# Side-chain changes in a minibinder for a DUF982 protein

The target is a DUF982 domain-containing protein from an unclassified Mesorhizobium.

Target sequence: MDRQPNRPVHVMFDGRIEEIATVERALHFLRRWPEDRRGHVYLCTWNACNAVSIGHVSEIDAMRTFIGFAEVTGIYVRAEDVPVVVSKPRAPLFKAGRR

Starting binder sequence: SKISIEAAKKMAEEVLAKLAKKDSSAKGKLITKFYRDLYSYFIRQAEESAKNPANEDGVQSFLKELLKLMAFAQ

Folding the sequences together gives this model.
Amino acid sequence: MDRQPNRPVHVMFDGRIEEIATVERALHFLRRWPEDRRGHVYLCTWNACNAVSIGHVSEIDAMRTFIGFAEVTGIYVRAEDVPVVVSKPRAPLFKAGRR
Amino acid sequence: SKISIEAAKKMAEEVLAKLAKKDSSAKGKLITKFYRDLYSYFIRQAEESAKNPANEDGVQSFLKELLKLMAFAQ
Repeated sequence: MDRQPNRPVHVMFDGRIEEIATVERALHFLRRWPEDRRGHVYLCTWNACNAVSIGHVSEIDAMRTFIGFAEVTGIYVRAEDVPVVVSKPRAPLFKAGRR
Repeated sequence: SKISIEAAKKMAEEVLAKLAKKDSSAKGKLITKFYRDLYSYFIRQAEESAKNPANEDGVQSFLKELLKLMAFAQ
């Protein structure tokens, strides 16, 4: 039983961008969701993510459901909007210190 | 009682139509899309399971989950 790689999903919550790369991470996020905002879309998402362990939902499809939850609740962050991590300096060949 | 895939598809379309009529706002369209994608997934799993006649229990399992999800949308 092989787990397929998933592309990370990002969400904005409490002023922070969080990376949600697996169903386990999605469940940890959902446990922190405010109880007074746990409506019907939340419950469906919670159930879909929990169904992965019993083989009723694939991890890929559970993560698609989580993305839908993030879109409905307005927390979804598109990949292009994630802040760019400062890259390590590279030594370009034409800019090496001898030139 | 057993549920046919055809009956489940008709029920899902009726629920989705009611959701779309009740809230046509930008958020309402996202909610309708959320349920459409979710219902479509379980219908496809039931159809795939039905390709094996010995797997009627699998078909009914997916359709029972679908019915639970439709009850949440009401």

Every structure and outcome described here comes from computation, and none from measurement.

## Round 1: F34L

The binder's F34, on helix 2, becomes leucine. Its ring rests against a helical surface formed by the target's V41, C44, T65 and G68.

This mutation is predicted to diminish binding greatly, and the starting design remains the running best. The variant cannot be placed reliably on the target. Since leucine is also hydrophobic, the site probably needs the size and flat face of the ring as well.

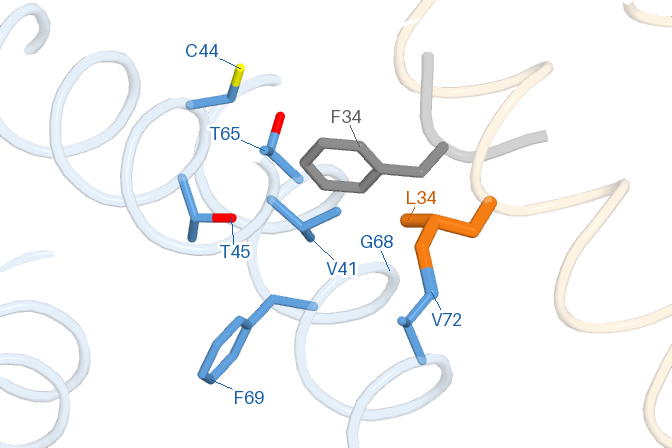
F34L near target V41, C44, T65 and G68, with the old side chain in gray, the new one in orange and target residues in blue. Here and below, any dashes link polar atoms that lie close in one sampled model; the text counts only contacts that most of the models share.

## Round 2: F72N

On the binder's helix 3, asparagine replaces F72, which lies against target H40.

The variant is a better predicted binder and becomes the running best. N72 only grazes H40, so the contacts do not explain the gain, although they suggest that this design can do without a ring here.

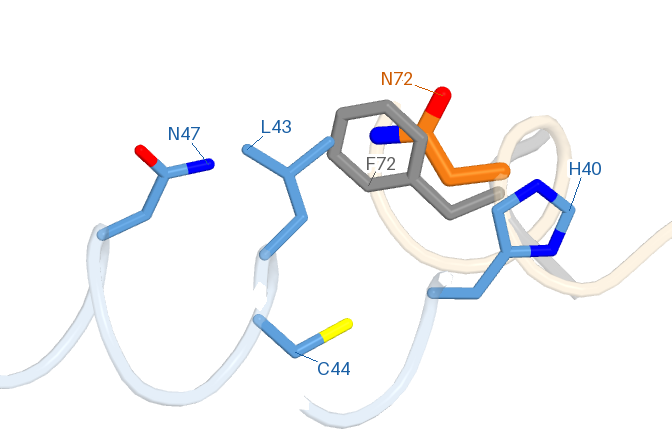
F72N beside target H40, L43, C44 and N47.

## Round 3: I31E + F34Q + Q74R

Three binder positions change together. In the running best, I31 touches target V72, F34 meets target V41, C44, T65, G68 and F69, and the terminal Q74 has no lasting contact.

The combination is predicted to bind far worse and is dropped. No dependable bound structure emerges. Glutamate and glutamine are costly to remove from water without polar partners, so the mutations at 31 and 34 are the likeliest causes, though their effects cannot be separated.

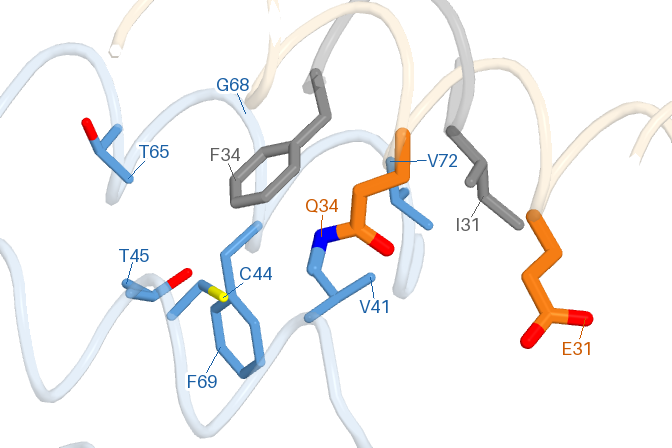
F34Q and I31E facing target V41, C44, T65, G68, F69 and V72.

## Round 4: K33D + Y35L + L38P

These mutations all fall on binder helix 2. K33 sits near the similarly charged target R3, Y35 leans on target V41, and L38 contacts target C44.

Together they are predicted to diminish binding sharply, leaving the running best unchanged. D33 has no stable partner, L35 meets target H40 and C44, P38 still touches C44, and binder F34 adds target V72. These contacts do not account for the loss. Proline is a plausible cause, because it cannot donate the backbone hydrogen bond that a helix needs.

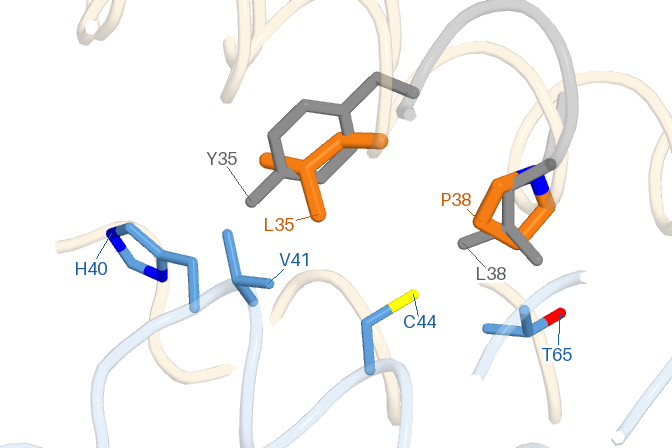
Y35L and L38P with target H40, V41, C44 and T65.

## Round 5: Y35L + D37F + F62Q

Leucine again replaces binder Y35, the neighbor of target V41. The other mutations alter D37, which brushes target R3, and F62 on helix 3, which brushes target H56.

The result is a much poorer predicted binder and is set aside. L35 touches target H40, F37 reaches target R64, and Q62 makes no consistent contact. Binder A73 picks up H40, while F34 loses target C44. The pocket around F34 may be disturbed. Y35L is shared with round 4, but neither round isolates it.

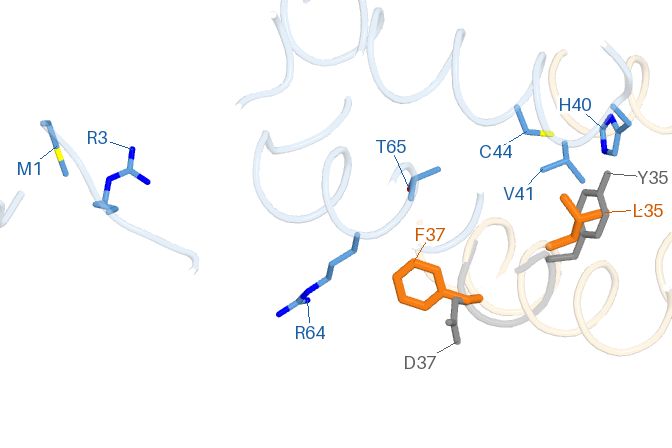
Y35L and D37F among target R3, H40, V41, C44 and R64.

## Round 6: Y35Q + L69G

Glutamine takes the place of binder Y35 next to target V41. On helix 3, glycine replaces L69, which lightly touches target C44.

This pair is predicted to bind much worse and is not kept. Its position on the target is uncertain. Both mutations remove nonpolar surface, and glycine may also loosen the helix, so either could contribute.

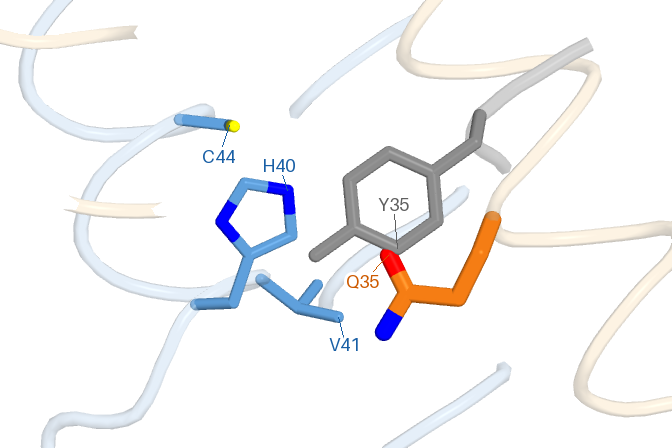
Y35Q next to target H40, V41 and C44.

## Round 7: S49D + N72Y

Binder S49, a helix 2 residue with no regular target contact, becomes aspartate. N72, at the edge of target H40, becomes tyrosine.

These mutations are predicted to boost binding, and both enter the running best. Y72 settles against H40, while D49 stays off the interface. Binder F34 loses target F69, and binder Y41 loses target V57. Fuller contact with the histidine may help, but asparagine outranks phenylalanine in round 2, so a ring alone is no explanation. D49 could also act indirectly.

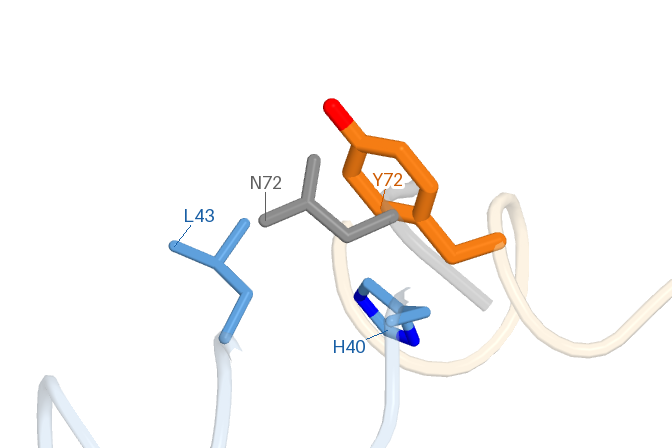
N72Y alongside target H40 and L43.

## Round 8: Y41G + F62I + Y72F

This round alters both of the binder's interface helices. Beforehand, Y41 lies against target D61, F62 has no persistent contact, and Y72 rests on target H40.

The variant is predicted to bind far better and takes over as the running best. The binder shifts on the target. G41 skims target V57 and D61, I62 meets target H56, and F72 covers target H40, L43 and C44 while its backbone hydrogen-bonds to H40. Binder K27, F34 and D37 gain target V72, F69 and R64, respectively, whereas L30 loses V72 and Y35 loses H40.

Removing the bulky Y41 may let the helices seat more closely, but no single mutation can be given the credit.

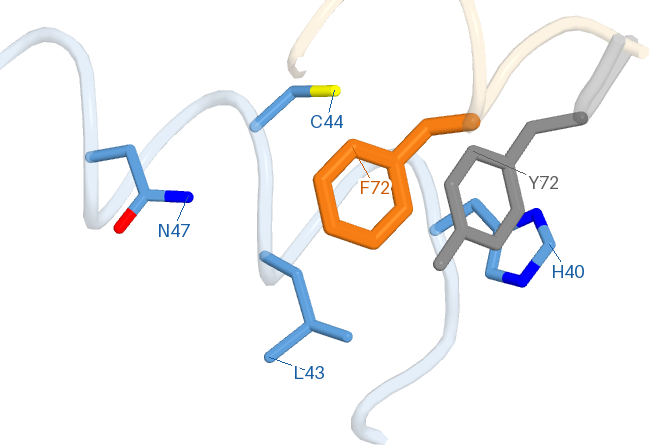
Y72F with target H40, L43, C44 and N47.

## Round 9: F34K + F42I + R44E

Along binder helix 2, F34 occupies its pocket around target C44 and G68, and F42 contacts target A48, A51, H56 and V57. R44 forms a salt bridge with target D61, close to target R64.

Mutating all three gives a far poorer predicted binder, so the round 8 design stays. No binding arrangement can be assigned with confidence. Lysine would bring charge into a largely nonpolar pocket, isoleucine offers less surface than phenylalanine, and glutamate could repel D61. Any of these might matter.

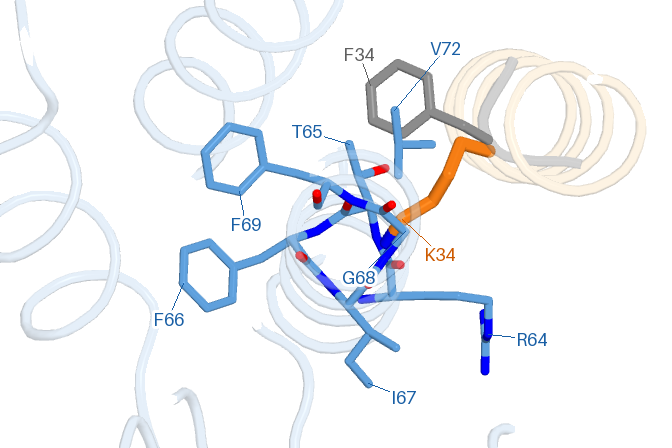
F34K, overlaid on the earlier design's pose, near target T65, G68, F69 and V72.

## Round 10: R44H

Histidine replaces binder R44, which pairs with target D61 but also lies near the positive target R64.

Predicted binding is about the same, and the running best keeps arginine. H44 touches target R3 instead. The salt bridge appears dispensable, perhaps because repulsion from R64 offsets its benefit or because the new contact compensates.

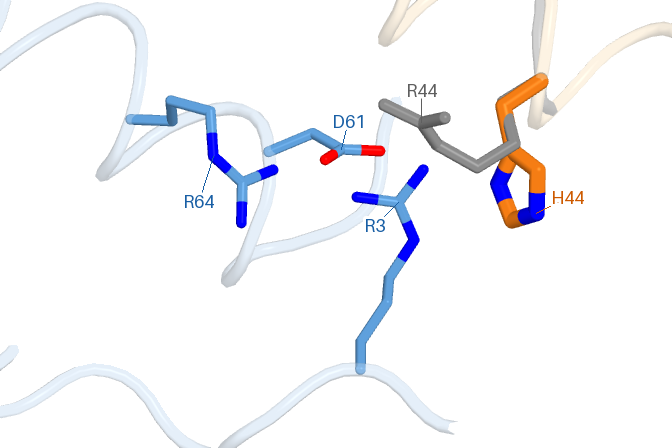
R44H amid target R3, D61 and R64.

## Round 11: L30K

The binder's L30, on helix 2 against target E71, becomes lysine.

This variant is predicted to bind about as well, and it is not adopted. K30 makes only glancing contact with target E71 and V72. Binder K33 loses its salt bridge to E71, and K27 loses V72. This edge of the interface seems tolerant, and placing lysine near glutamate does not guarantee a useful ion pair.

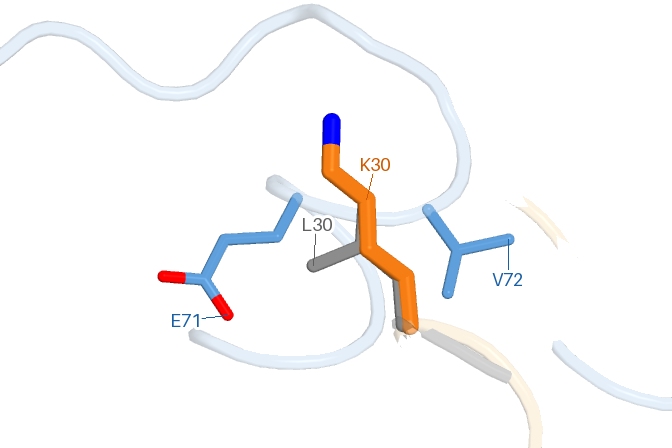
L30K beside target E71 and V72.

## Round 12: I62T

Threonine replaces binder I62, which sits against target H56.

The mutation leaves predicted binding essentially unchanged, so I62 stays. T62 still contacts H56, and binder S61 gains a hydrogen bond to it. Binder Y35 trades target V41 for C44. Threonine branches near the backbone as isoleucine does, which may preserve the fit beside a histidine that accepts polar neighbors.

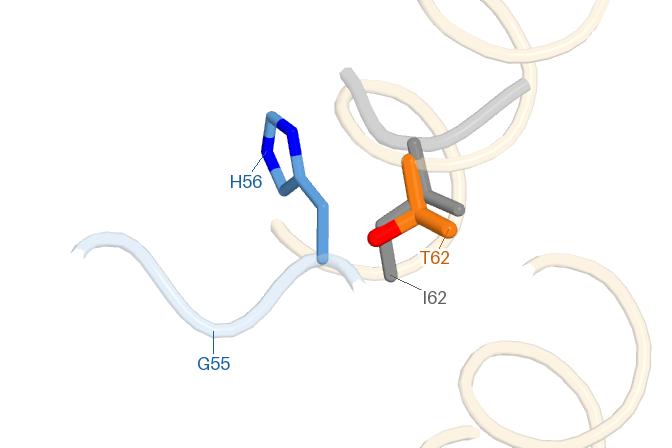
I62T next to target G55 and H56.

## Round 13: L30I + S61A

Binder L30, touching target E71, becomes isoleucine. S61, in faint contact with target H56 from helix 3, becomes alanine.

The variant is a comparable predicted binder, and the running best holds. I30 contacts target E71 and V72, and A61 still just reaches H56. Binder F34 gains V72, but the salt bridge from K33 to E71 disappears. These small exchanges may cancel, or each may matter little.

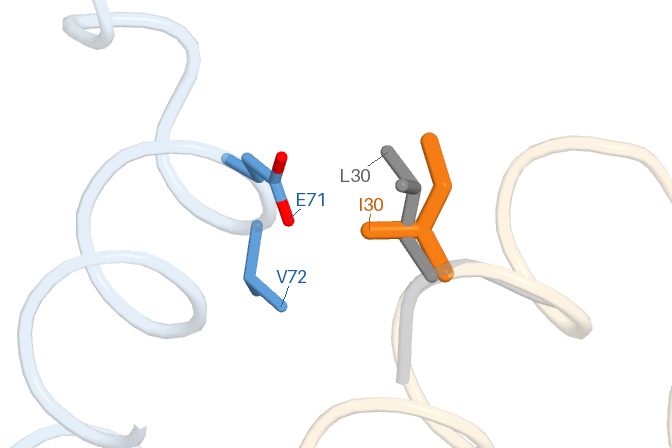
L30I facing target E71 and V72.

## Round 14: Y35R + E65W

Arginine replaces binder Y35, which contacts target V41. Tryptophan replaces E65, which hydrogen-bonds from helix 3 to target H56.

The pair is predicted to diminish binding and is discarded. The binder docks differently, with R35 forming a salt bridge to target D61 and W65 lying on target I67, G68 and E71. The new side chains may suit the previous arrangement poorly. Attractive individual contacts need not add up to a better interface.

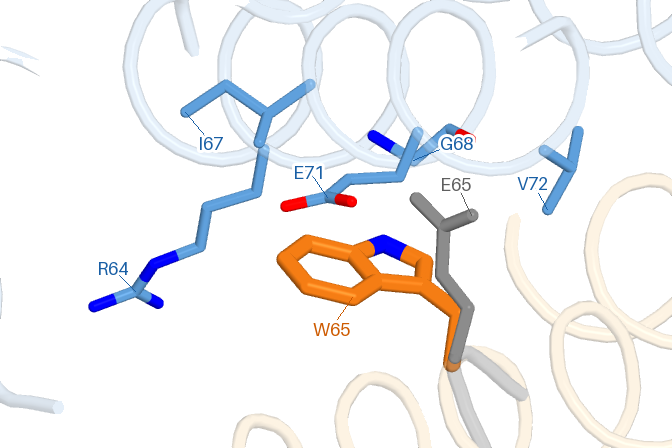
E65W, with the old binder overlaid on the new pose, near target I67, G68 and E71.

## Round 15: F42S + Q45H + L69E

Before these mutations, binder F42 spans target A48, A51, H56 and V57. Q45, also on helix 2, meets the target's loop at H56 and V57, and L69 touches target C44.

The variant is predicted to bind worse and is not carried forward. S42 has no sustained contact. H45 keeps its loop contacts and hydrogen-bonds to the backbone of target G55 and H56, while E69 remains against C44. Binder E65 moves its hydrogen bond from target H56 to N47, Y35 gains one to target H40, and F72 loses both its bond to H40 and its contact with target L43.

Losing the F42 ring or putting charge beside C44 probably outweighs the new hydrogen bonds.

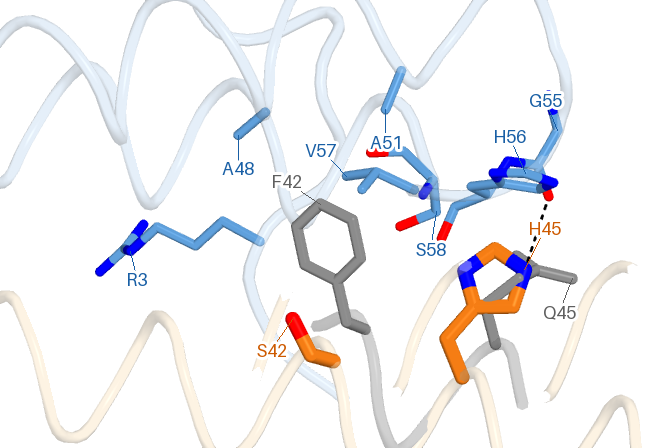
Q45H and F42S with target A48, A51, G55, H56 and V57.

## Round 16: I31T + Y35F + E65T

Here the binder changes at I31, which contacts target V72, at Y35, which contacts target V41, and at E65, which hydrogen-bonds to target H56.

Predicted binding hardly moves, and the running best is retained. T31 only grazes V72, and binder K27 loses that contact. F35 keeps V41, and the binder's new T65 maintains the bond to H56. Preserving the ring at 35 and a polar group at 65 may be enough, with the tyrosine hydroxyl adding little.

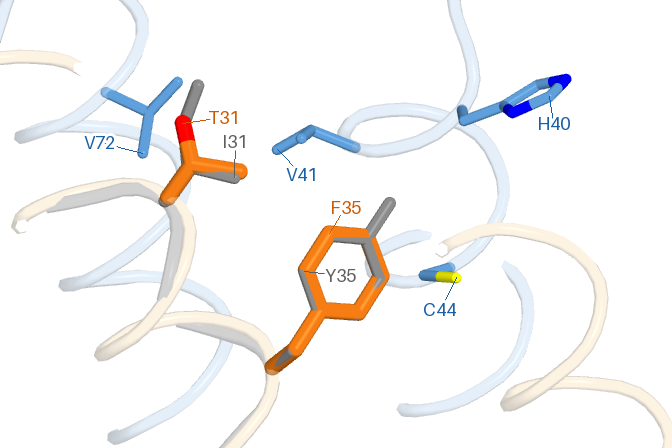
Y35F and I31T near target H40, V41, C44 and V72.

## Round 17: I31T + L69N + F72I

Binder I31, beside target V72, again becomes threonine. The accompanying mutations affect L69, on target C44, and F72, which covers target H40, L43 and C44.

This combination is predicted to bind about equally well and does not displace the running best. T31 brushes V72, and N69 keeps C44 while hydrogen-bonding to target N47. I72 reproduces the phenylalanine's contacts, including the backbone bond to H40, though binder F42 loses target A48. Position 72 apparently needs no ring, and N69 may be tolerated because it finds a polar partner.

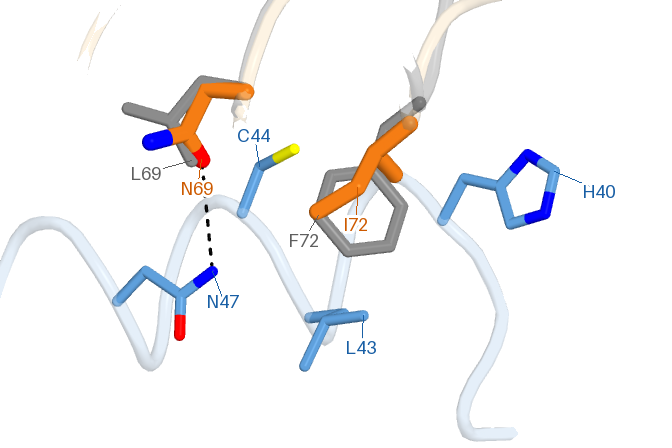
F72I and L69N alongside target H40, L43, C44 and N47.

## Round 18: G41I + L69I

Isoleucine replaces both binder G41, which skims target V57 and D61, and L69, which rests on target C44.

The outcome is a much poorer predicted binder, and neither mutation is kept. I41 presses against D61, and I69 retains C44. Binder Y35 gains a hydrogen bond to target H40, but D37 loses target R64 and F42 loses target A48 and A51. Bulk at 41 may hold helix 2 away from the target, which agrees with round 8, although L69I could contribute.

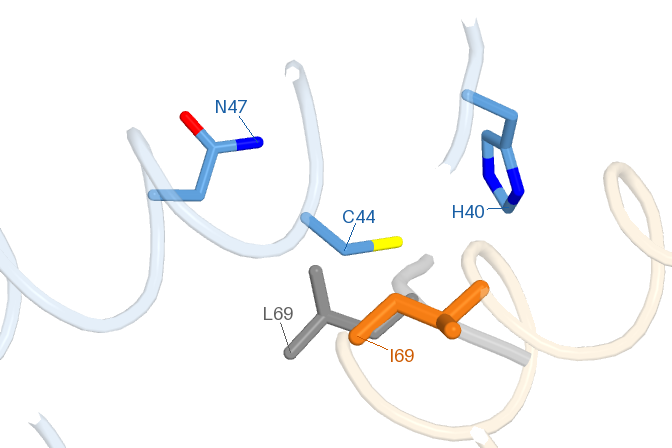
L69I beside target H40, C44 and N47.

## The final design

The best design overall comes from round 8 and is predicted to bind far better than the start. It carries Y41G + S49D + F62I, with position 72 back at phenylalanine.

Final binder sequence: SKISIEAAKKMAEEVLAKLAKKDSSAKGKLITKFYRDLYSGFIRQAEEDAKNPANEDGVQSILKELLKLMAFAQ

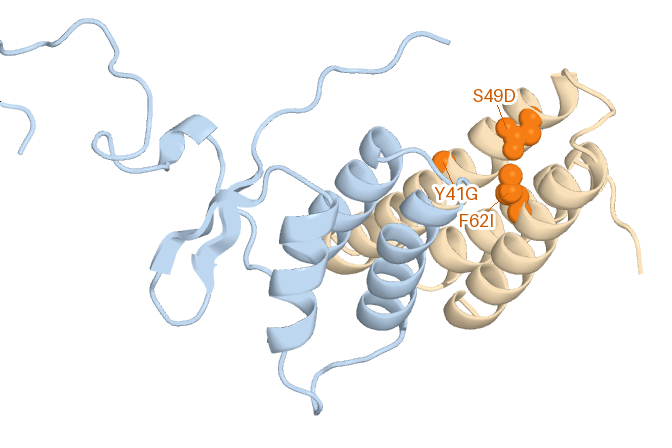
The final complex, with the target in pale blue, the binder in pale orange and side chains that differ from the start as orange spheres.

## What this target wants from a binder

The predictions favor two aromatic anchors on binder helix 2. F34 fills the pocket formed by target V41, C44, T65, G68 and F69, where even leucine is a poor substitute. F42 covers target A48, A51, H56 and V57, though its importance is inferred only from combined mutations. Between them, the favored designs have tyrosine or phenylalanine at 35, leucine at 38 and glycine at 41.

On binder helix 3, the predictions accept isoleucine or threonine at 62 and a hydrogen-bonding side chain at 65, both facing target H56. Leucine or asparagine at 69 and phenylalanine or isoleucine at 72 serve the target surface around H40, L43 and C44. Binder positions 30 and 44 tolerate change, and the individual salt bridges appear to count for little.

The predictions argue most directly against replacing the binder's F34. With less certainty, since these mutations come in groups, they also disfavor losing the rings at 35 and 42, bulk at 41, proline at 38, glutamate at 31 or 69, glycine at 69 and tryptophan at 65.